A binder for this site on bL25, a large ribosomal subunit protein from Haemophilus influenzae, has to cover exposed hydrophobic side chains on strands and loops while accommodating the charged groups around them, including a helix rich in arginine and lysine. All structures and binding effects described here were computed, and none was measured.

Target sequence: MAFKFNAEVRTAQGKGASRRLRHNGQIPAIVYGGSEEPVSIILNHDELNNAQAHESFYSEVITLVIGGKEVAVKVQAMQRHPFKPKLVHIDFKRA

Starting minibinder, 63 residues: SNNESPESARMRQLYRLKRILYEEDKAMFQDELPEEGQGNGEKKAAYERMIAILEALIAALPQ

Here is the predicted structure of the unmutated complex.
């Protein structure tokens, strides 16, 4: 299965910004690795939560579309809510 | 500080972004989870430890 997600560059951080994006059905993530600067992004929660149910999500290269540019990544880490079926944040490493 | 390499600058930014994420996660858990029992203290403590590690990594960089 080919995984591709639209992402926004994240411009606001902190407790309030985090509450607002989560209230809007979004989750924060970071993209790092390679020779480019690490970047903080926002993704749609339900899209990622549905995709991560597939085992191939963790083994395959994922395409992130950030500001109109495709970035190849793999999942590096995932933080899950301890008591709800929700994601908290994702680390992506550039492939 | 004055002669930080591009690689050191990228690592500083990575550690800063990860620290911010873990602080935000901790705040979310404080807002959403019951305080007593059931591993809530362990989760909070794990985030606090990760934050401390990231702060130490930042402090060890040339700036």

The starting design, which met the target mainly through its first helix, was the initial lead. Each candidate was built on the current lead and compared with it, and substitutions were kept only after a predicted gain.

The first candidate combined L21Y, L33H and Y47N. L21 had rested on target P28, I30 and H89, L33 on target P82 and F83, and Y47 had hydrogen-bonded to target Q79. The result was a large predicted loss. No reliable binding mode emerged, so the cause could not be traced.

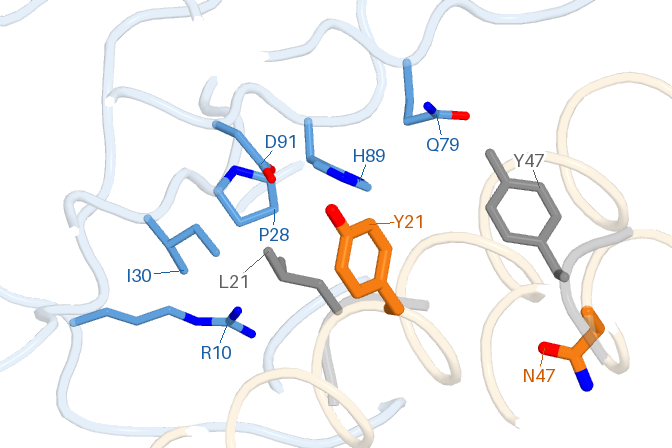
L21Y and Y47N overlaid on the earlier pose near target P28, I30, Q79 and H89, with old side chains gray, new ones orange and target residues blue. In every panel, a dashed line is a polar contact in that particular model; only those that persist from model to model count as bonds in the text.

Next, L21Y came with R10L and M28D. Binder R10 had lain along target loop residues 35–38, hydrogen-bonding to the S35 backbone, and M28 had touched target R22 and V88. This candidate was expected to be a much weaker binder. L10 lacked that hydrogen bond, D28 met target R19, and Y21 turned toward target R10 and S40. Tyrosine may have fitted the leucine's patch poorly, though its effect was not isolated.

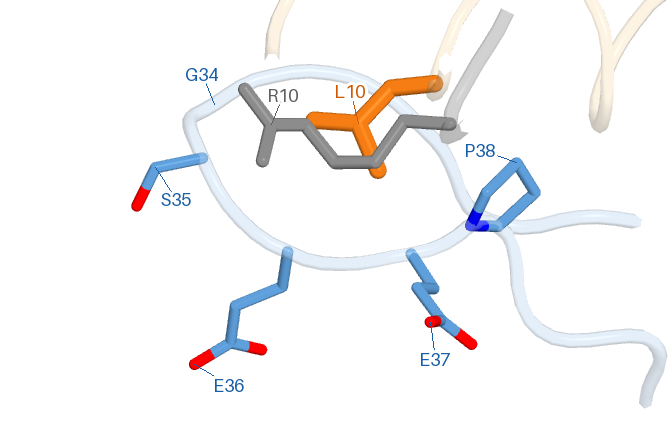
R10L beside the target loop from G34 to P38.

R10M alone replaced the same loop-contacting arginine. Predicted binding held steady. Methionine still lay against target S35, E37 and P38, suggesting that a long side chain could serve without the hydrogen bond.

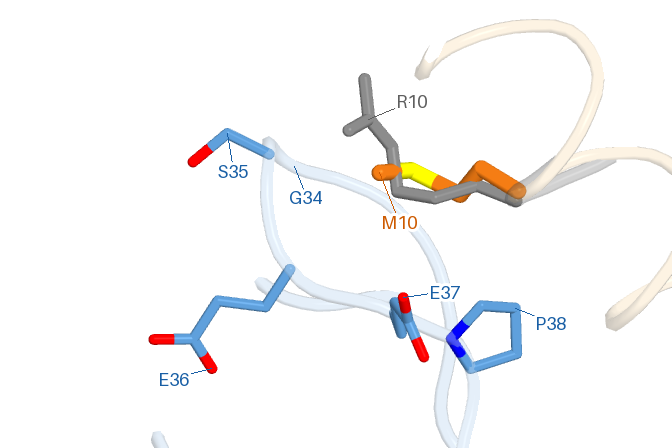
R10M with target S35, E36, E37 and P38.

Another candidate joined Q13L, L21M and D25T. Binder Q13 had touched target P38, and L21 the patch around target I30. D25 had formed a salt bridge with target R22, a hydrogen bond with target H89 and a contact with target V88. A predicted gain made this the current lead. L13 reached target E37 as well as P38, M21 added target A29, and T25 hydrogen-bonded to target R22 while touching H89. Broader nonpolar contact may have helped, but no single substitution could be credited.

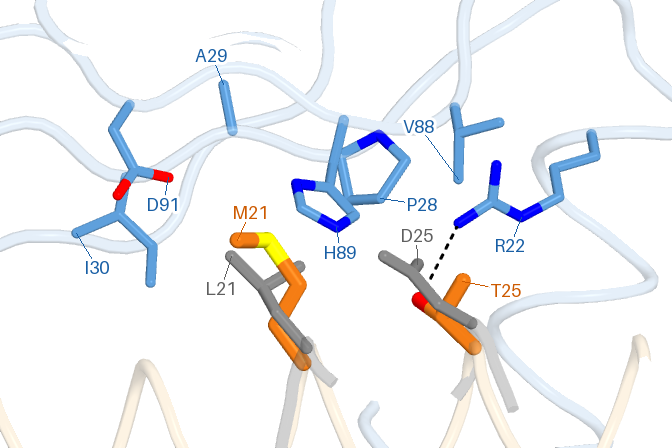
L21M and D25T among target R22, P28, A29, I30 and H89.

E24F replaced a glutamate that paired with target R10, hydrogen-bonded to the target G14 backbone and touched target S18. A large predicted loss followed. The ring settled against target S18, R22 and P28, which apparently could not repay the loss of the carboxylate's polar bonds.

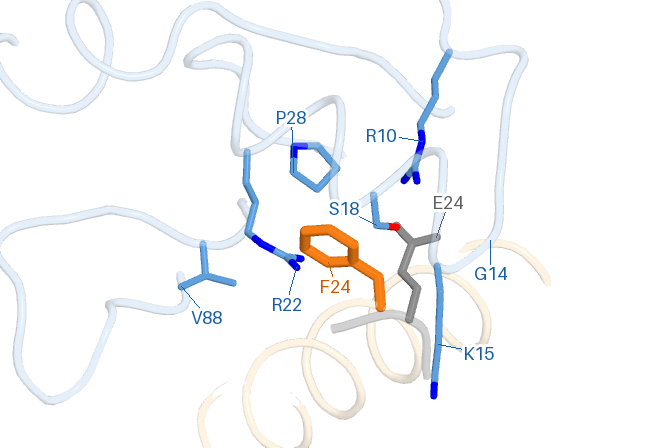
E24F amid target R10, G14, S18, R22 and P28.

I20W enlarged a side chain that leaned on target Q13. The candidate was expected to be a weaker binder. Tryptophan touched the same glutamine, so the contacts offered no clear explanation.

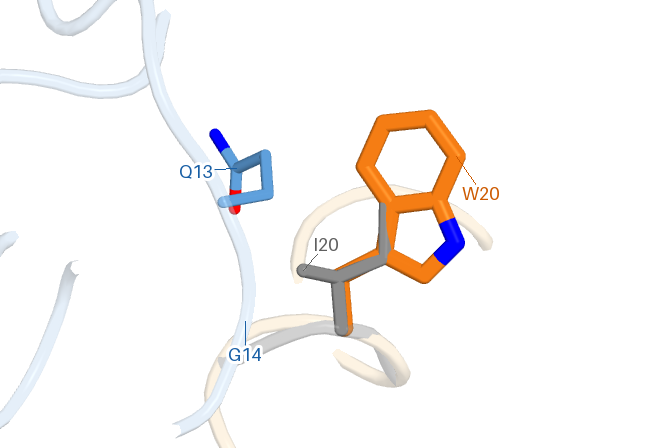
I20W next to target Q13 and G14.

In the current lead, D31 formed salt bridges with target K15 and R19. With D31T, predicted binding was essentially unchanged. Threonine made only a hydrogen bond to target K15. Perhaps the ion pairs were worth little, as often happens where water competes for the charges.

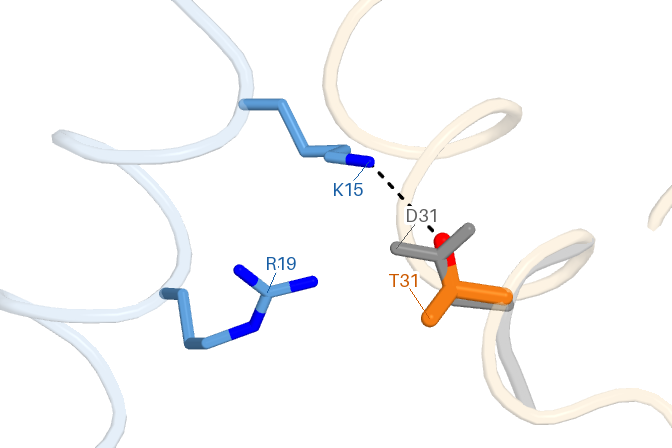
D31T beside target K15 and R19.

E24R reversed the charge on the glutamate held by target R10 and G14. The predicted loss was large. Arginine hydrogen-bonded to the target Q13 backbone and touched target S18, but the salt bridge was gone, and a cation probably suited the surroundings of target R10 poorly.

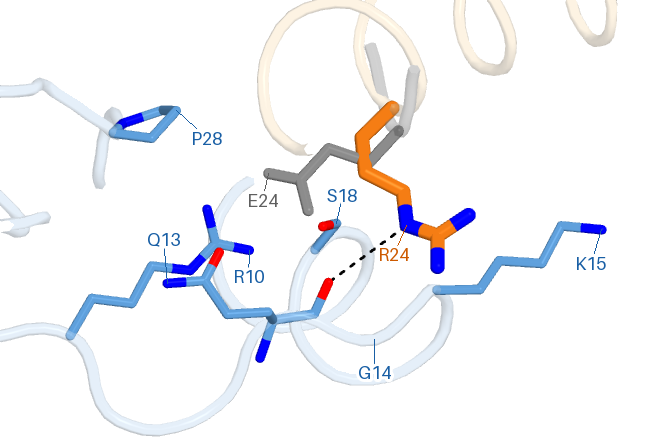
E24R with target R10, Q13, G14 and S18.

R10S, I20T and E24Y together altered residues that touched target loop 35–38, target Q13, and target R10, G14 and S18, respectively. Much weaker binding was predicted. S10 only grazed the loop, T20 stayed on target Q13, and Y24 spread over target S18, L21, R22, P28 and V88. Given the single substitutions at position 24, removing the glutamate was plausibly enough to explain this.

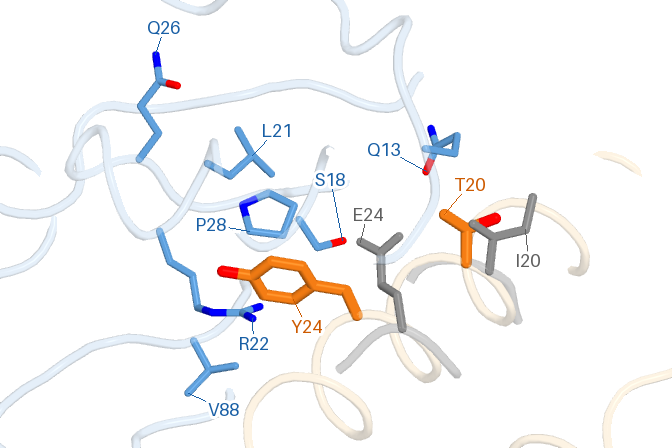
E24Y and I20T near target Q13, S18, L21, R22 and V88.

L17V shortened a leucine lying against target P38 and V39. This was expected to be a far weaker binder. Valine touched target I30 instead, while binder K18 lost contact with target I30 and Y32. The short, beta-branched side chain may have lacked reach and shifted the helix, and valine is also a poorer helix former.

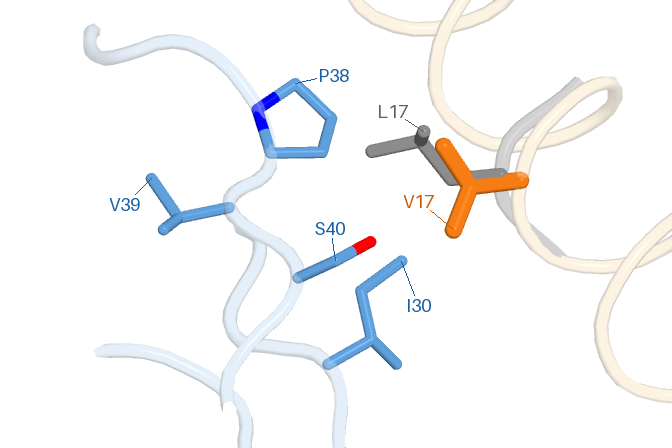
L17V among target I30, P38, V39 and S40.

L17R put a long, charged residue in place of that leucine on target P38 and V39. It brought a predicted loss, though a smaller one than valine. Arginine touched target I30 and P38 and hydrogen-bonded to the latter's backbone. Its aliphatic stem probably imitated leucine in part, at the cost of bringing charge to a nonpolar patch.

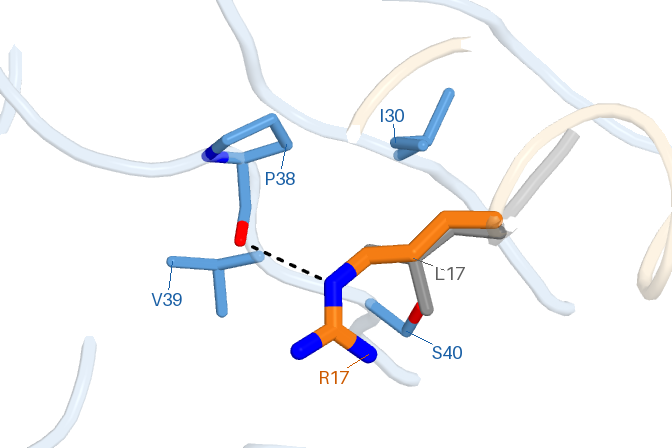
L17R with target I30, P38, V39 and S40.

On the second helix, L54N replaced a leucine that only brushed target H89. The candidate was expected to be a stronger binder and became the current lead. N54 hydrogen-bonded to target Q79, and binder E32 regained a hydrogen bond to target H81. Trading a poorly used hydrophobic group for an amide with a polar partner was the likely benefit.

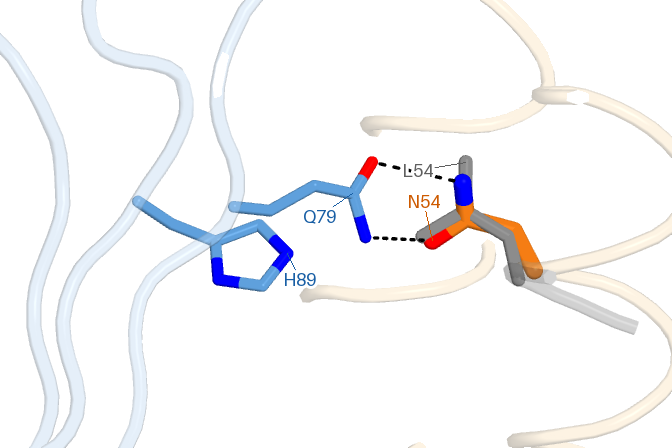
L54N near target Q79 and H89.

L13Q and M21L restored two starting residues, alongside E32L. L13 had touched target E37 and P38, M21 target I30 and H89, and E32 target H81. There was no appreciable predicted change. Binder Q13 kept target P38, binder L21 met target P28 and H89, and L32 had no stable partner. Unless opposing effects cancelled, none of the replaced residues seemed essential.

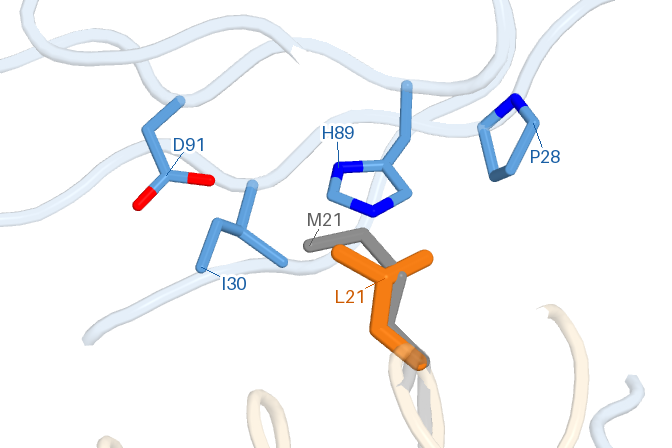
M21L among target P28, I30, H89 and D91.

L17F, D31E and E32N came together. In the current lead, L17 touched target I30, P38 and V39, D31 paired with target R19, and E32 bonded to target H81. This candidate was expected to bind about equally well. F17 kept the leucine's contacts and added target S40, E31 preserved the salt bridge, and N32 made no lasting contact. Position 17 apparently had room for a ring.

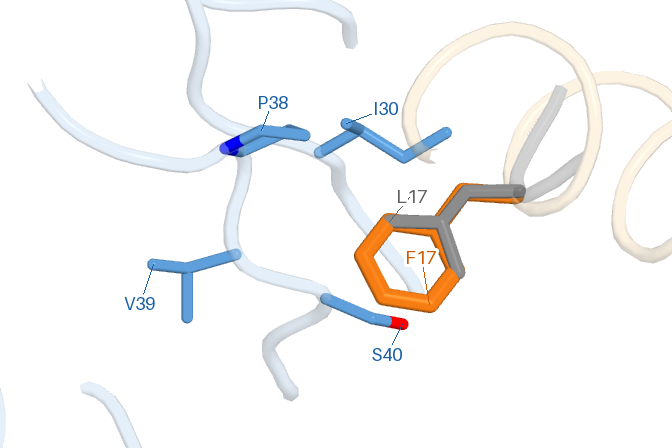
L17F beside target I30, P38, V39 and S40.

L17Y, I20F and E32K changed the residues on the target I30 patch, target Q13 and target H81, respectively. Predicted binding stayed level. Y17 covered the same residues as phenylalanine, and F20 kept target Q13. K32 sat near the like charge of target K84, which gained a salt bridge with binder E36. Both rings appeared tolerated, at least in this combination.

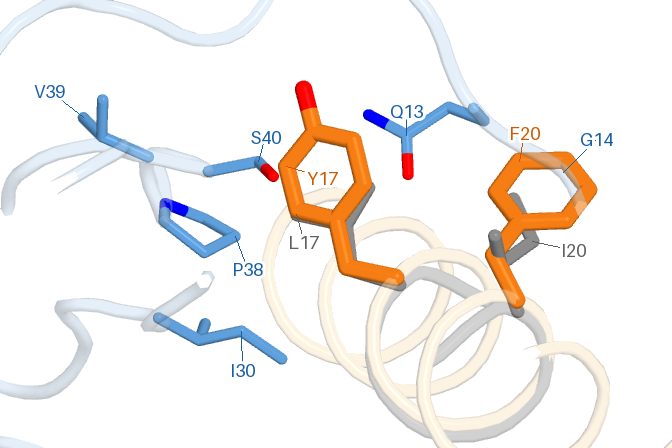
L17Y and I20F with target Q13, I30, P38 and V39.

Another candidate carried L14K, L17P and E32D. L14 had rested on target Y32 and P38, L17 on target I30, P38 and V39, and E32 had bonded to target H81. The outcome was a large predicted loss. K14 scarcely reached target P38, P17 lost target V39, and D32 paired with target R19. Proline probably distorted the helix, although losing the nonpolar contacts of L14 could also have mattered.

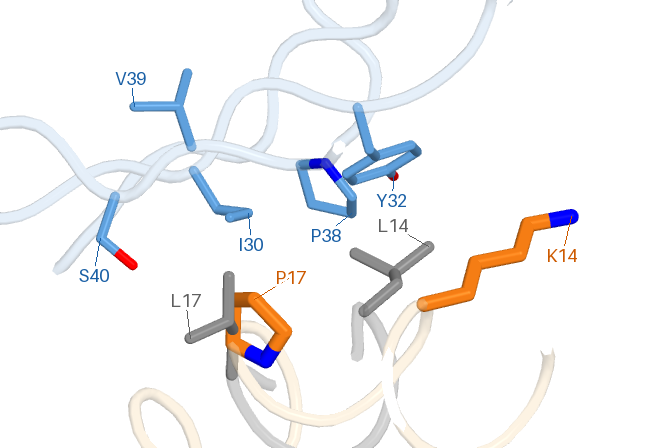
L17P and L14K near target I30, Y32, P38 and V39.

R10L, Y22S and F29Q replaced residues that touched target loop 35–38, target H89, and target H81 and P82, respectively. This candidate was expected to be a much weaker binder. It could not be placed reliably on the target, so blaming the removal of two aromatic side chains remained a guess.

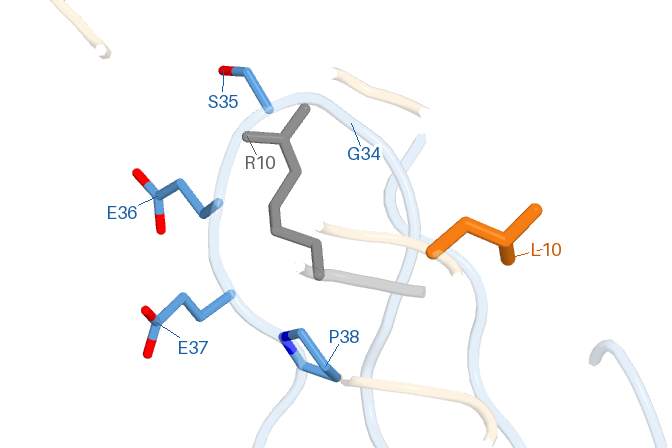
R10L overlaid on the earlier pose beside target G34 to P38.

The best design overall carried Q13L, L21M, D25T and L54N. It had a confidently modelled interface and was expected to be a much stronger binder than the start.

Final sequence: SNNESPESARMRLLYRLKRIMYEETKAMFQDELPEEGQGNGEKKAAYERMIAINEALIAALPQ

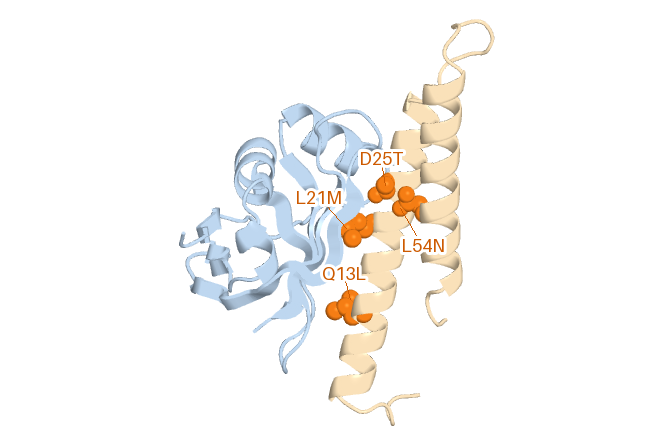
The final complex, with the target pale blue, the binder pale orange and side chains that differ from the start as orange spheres.

For this target, the predictions favor a glutamate at binder position 24, facing target R10 and the G14 backbone, and a hydrophobic residue with enough reach at 17, over target I30, P38 and V39. Leucine served at 17, as did phenylalanine and tyrosine in combinations. They also favor methionine or leucine at 21, asparagine at 54 beside target Q79 and, on less direct evidence, binder L14, Y22, T25 and F29. Binder positions 31 and 32 looked permissive, and 10 accepted methionine. The predictions argue against aromatic or positive residues at 24, valine or arginine at 17 and tryptophan at 20, and, from combined substitutions only, against proline at 17 and tyrosine at 21.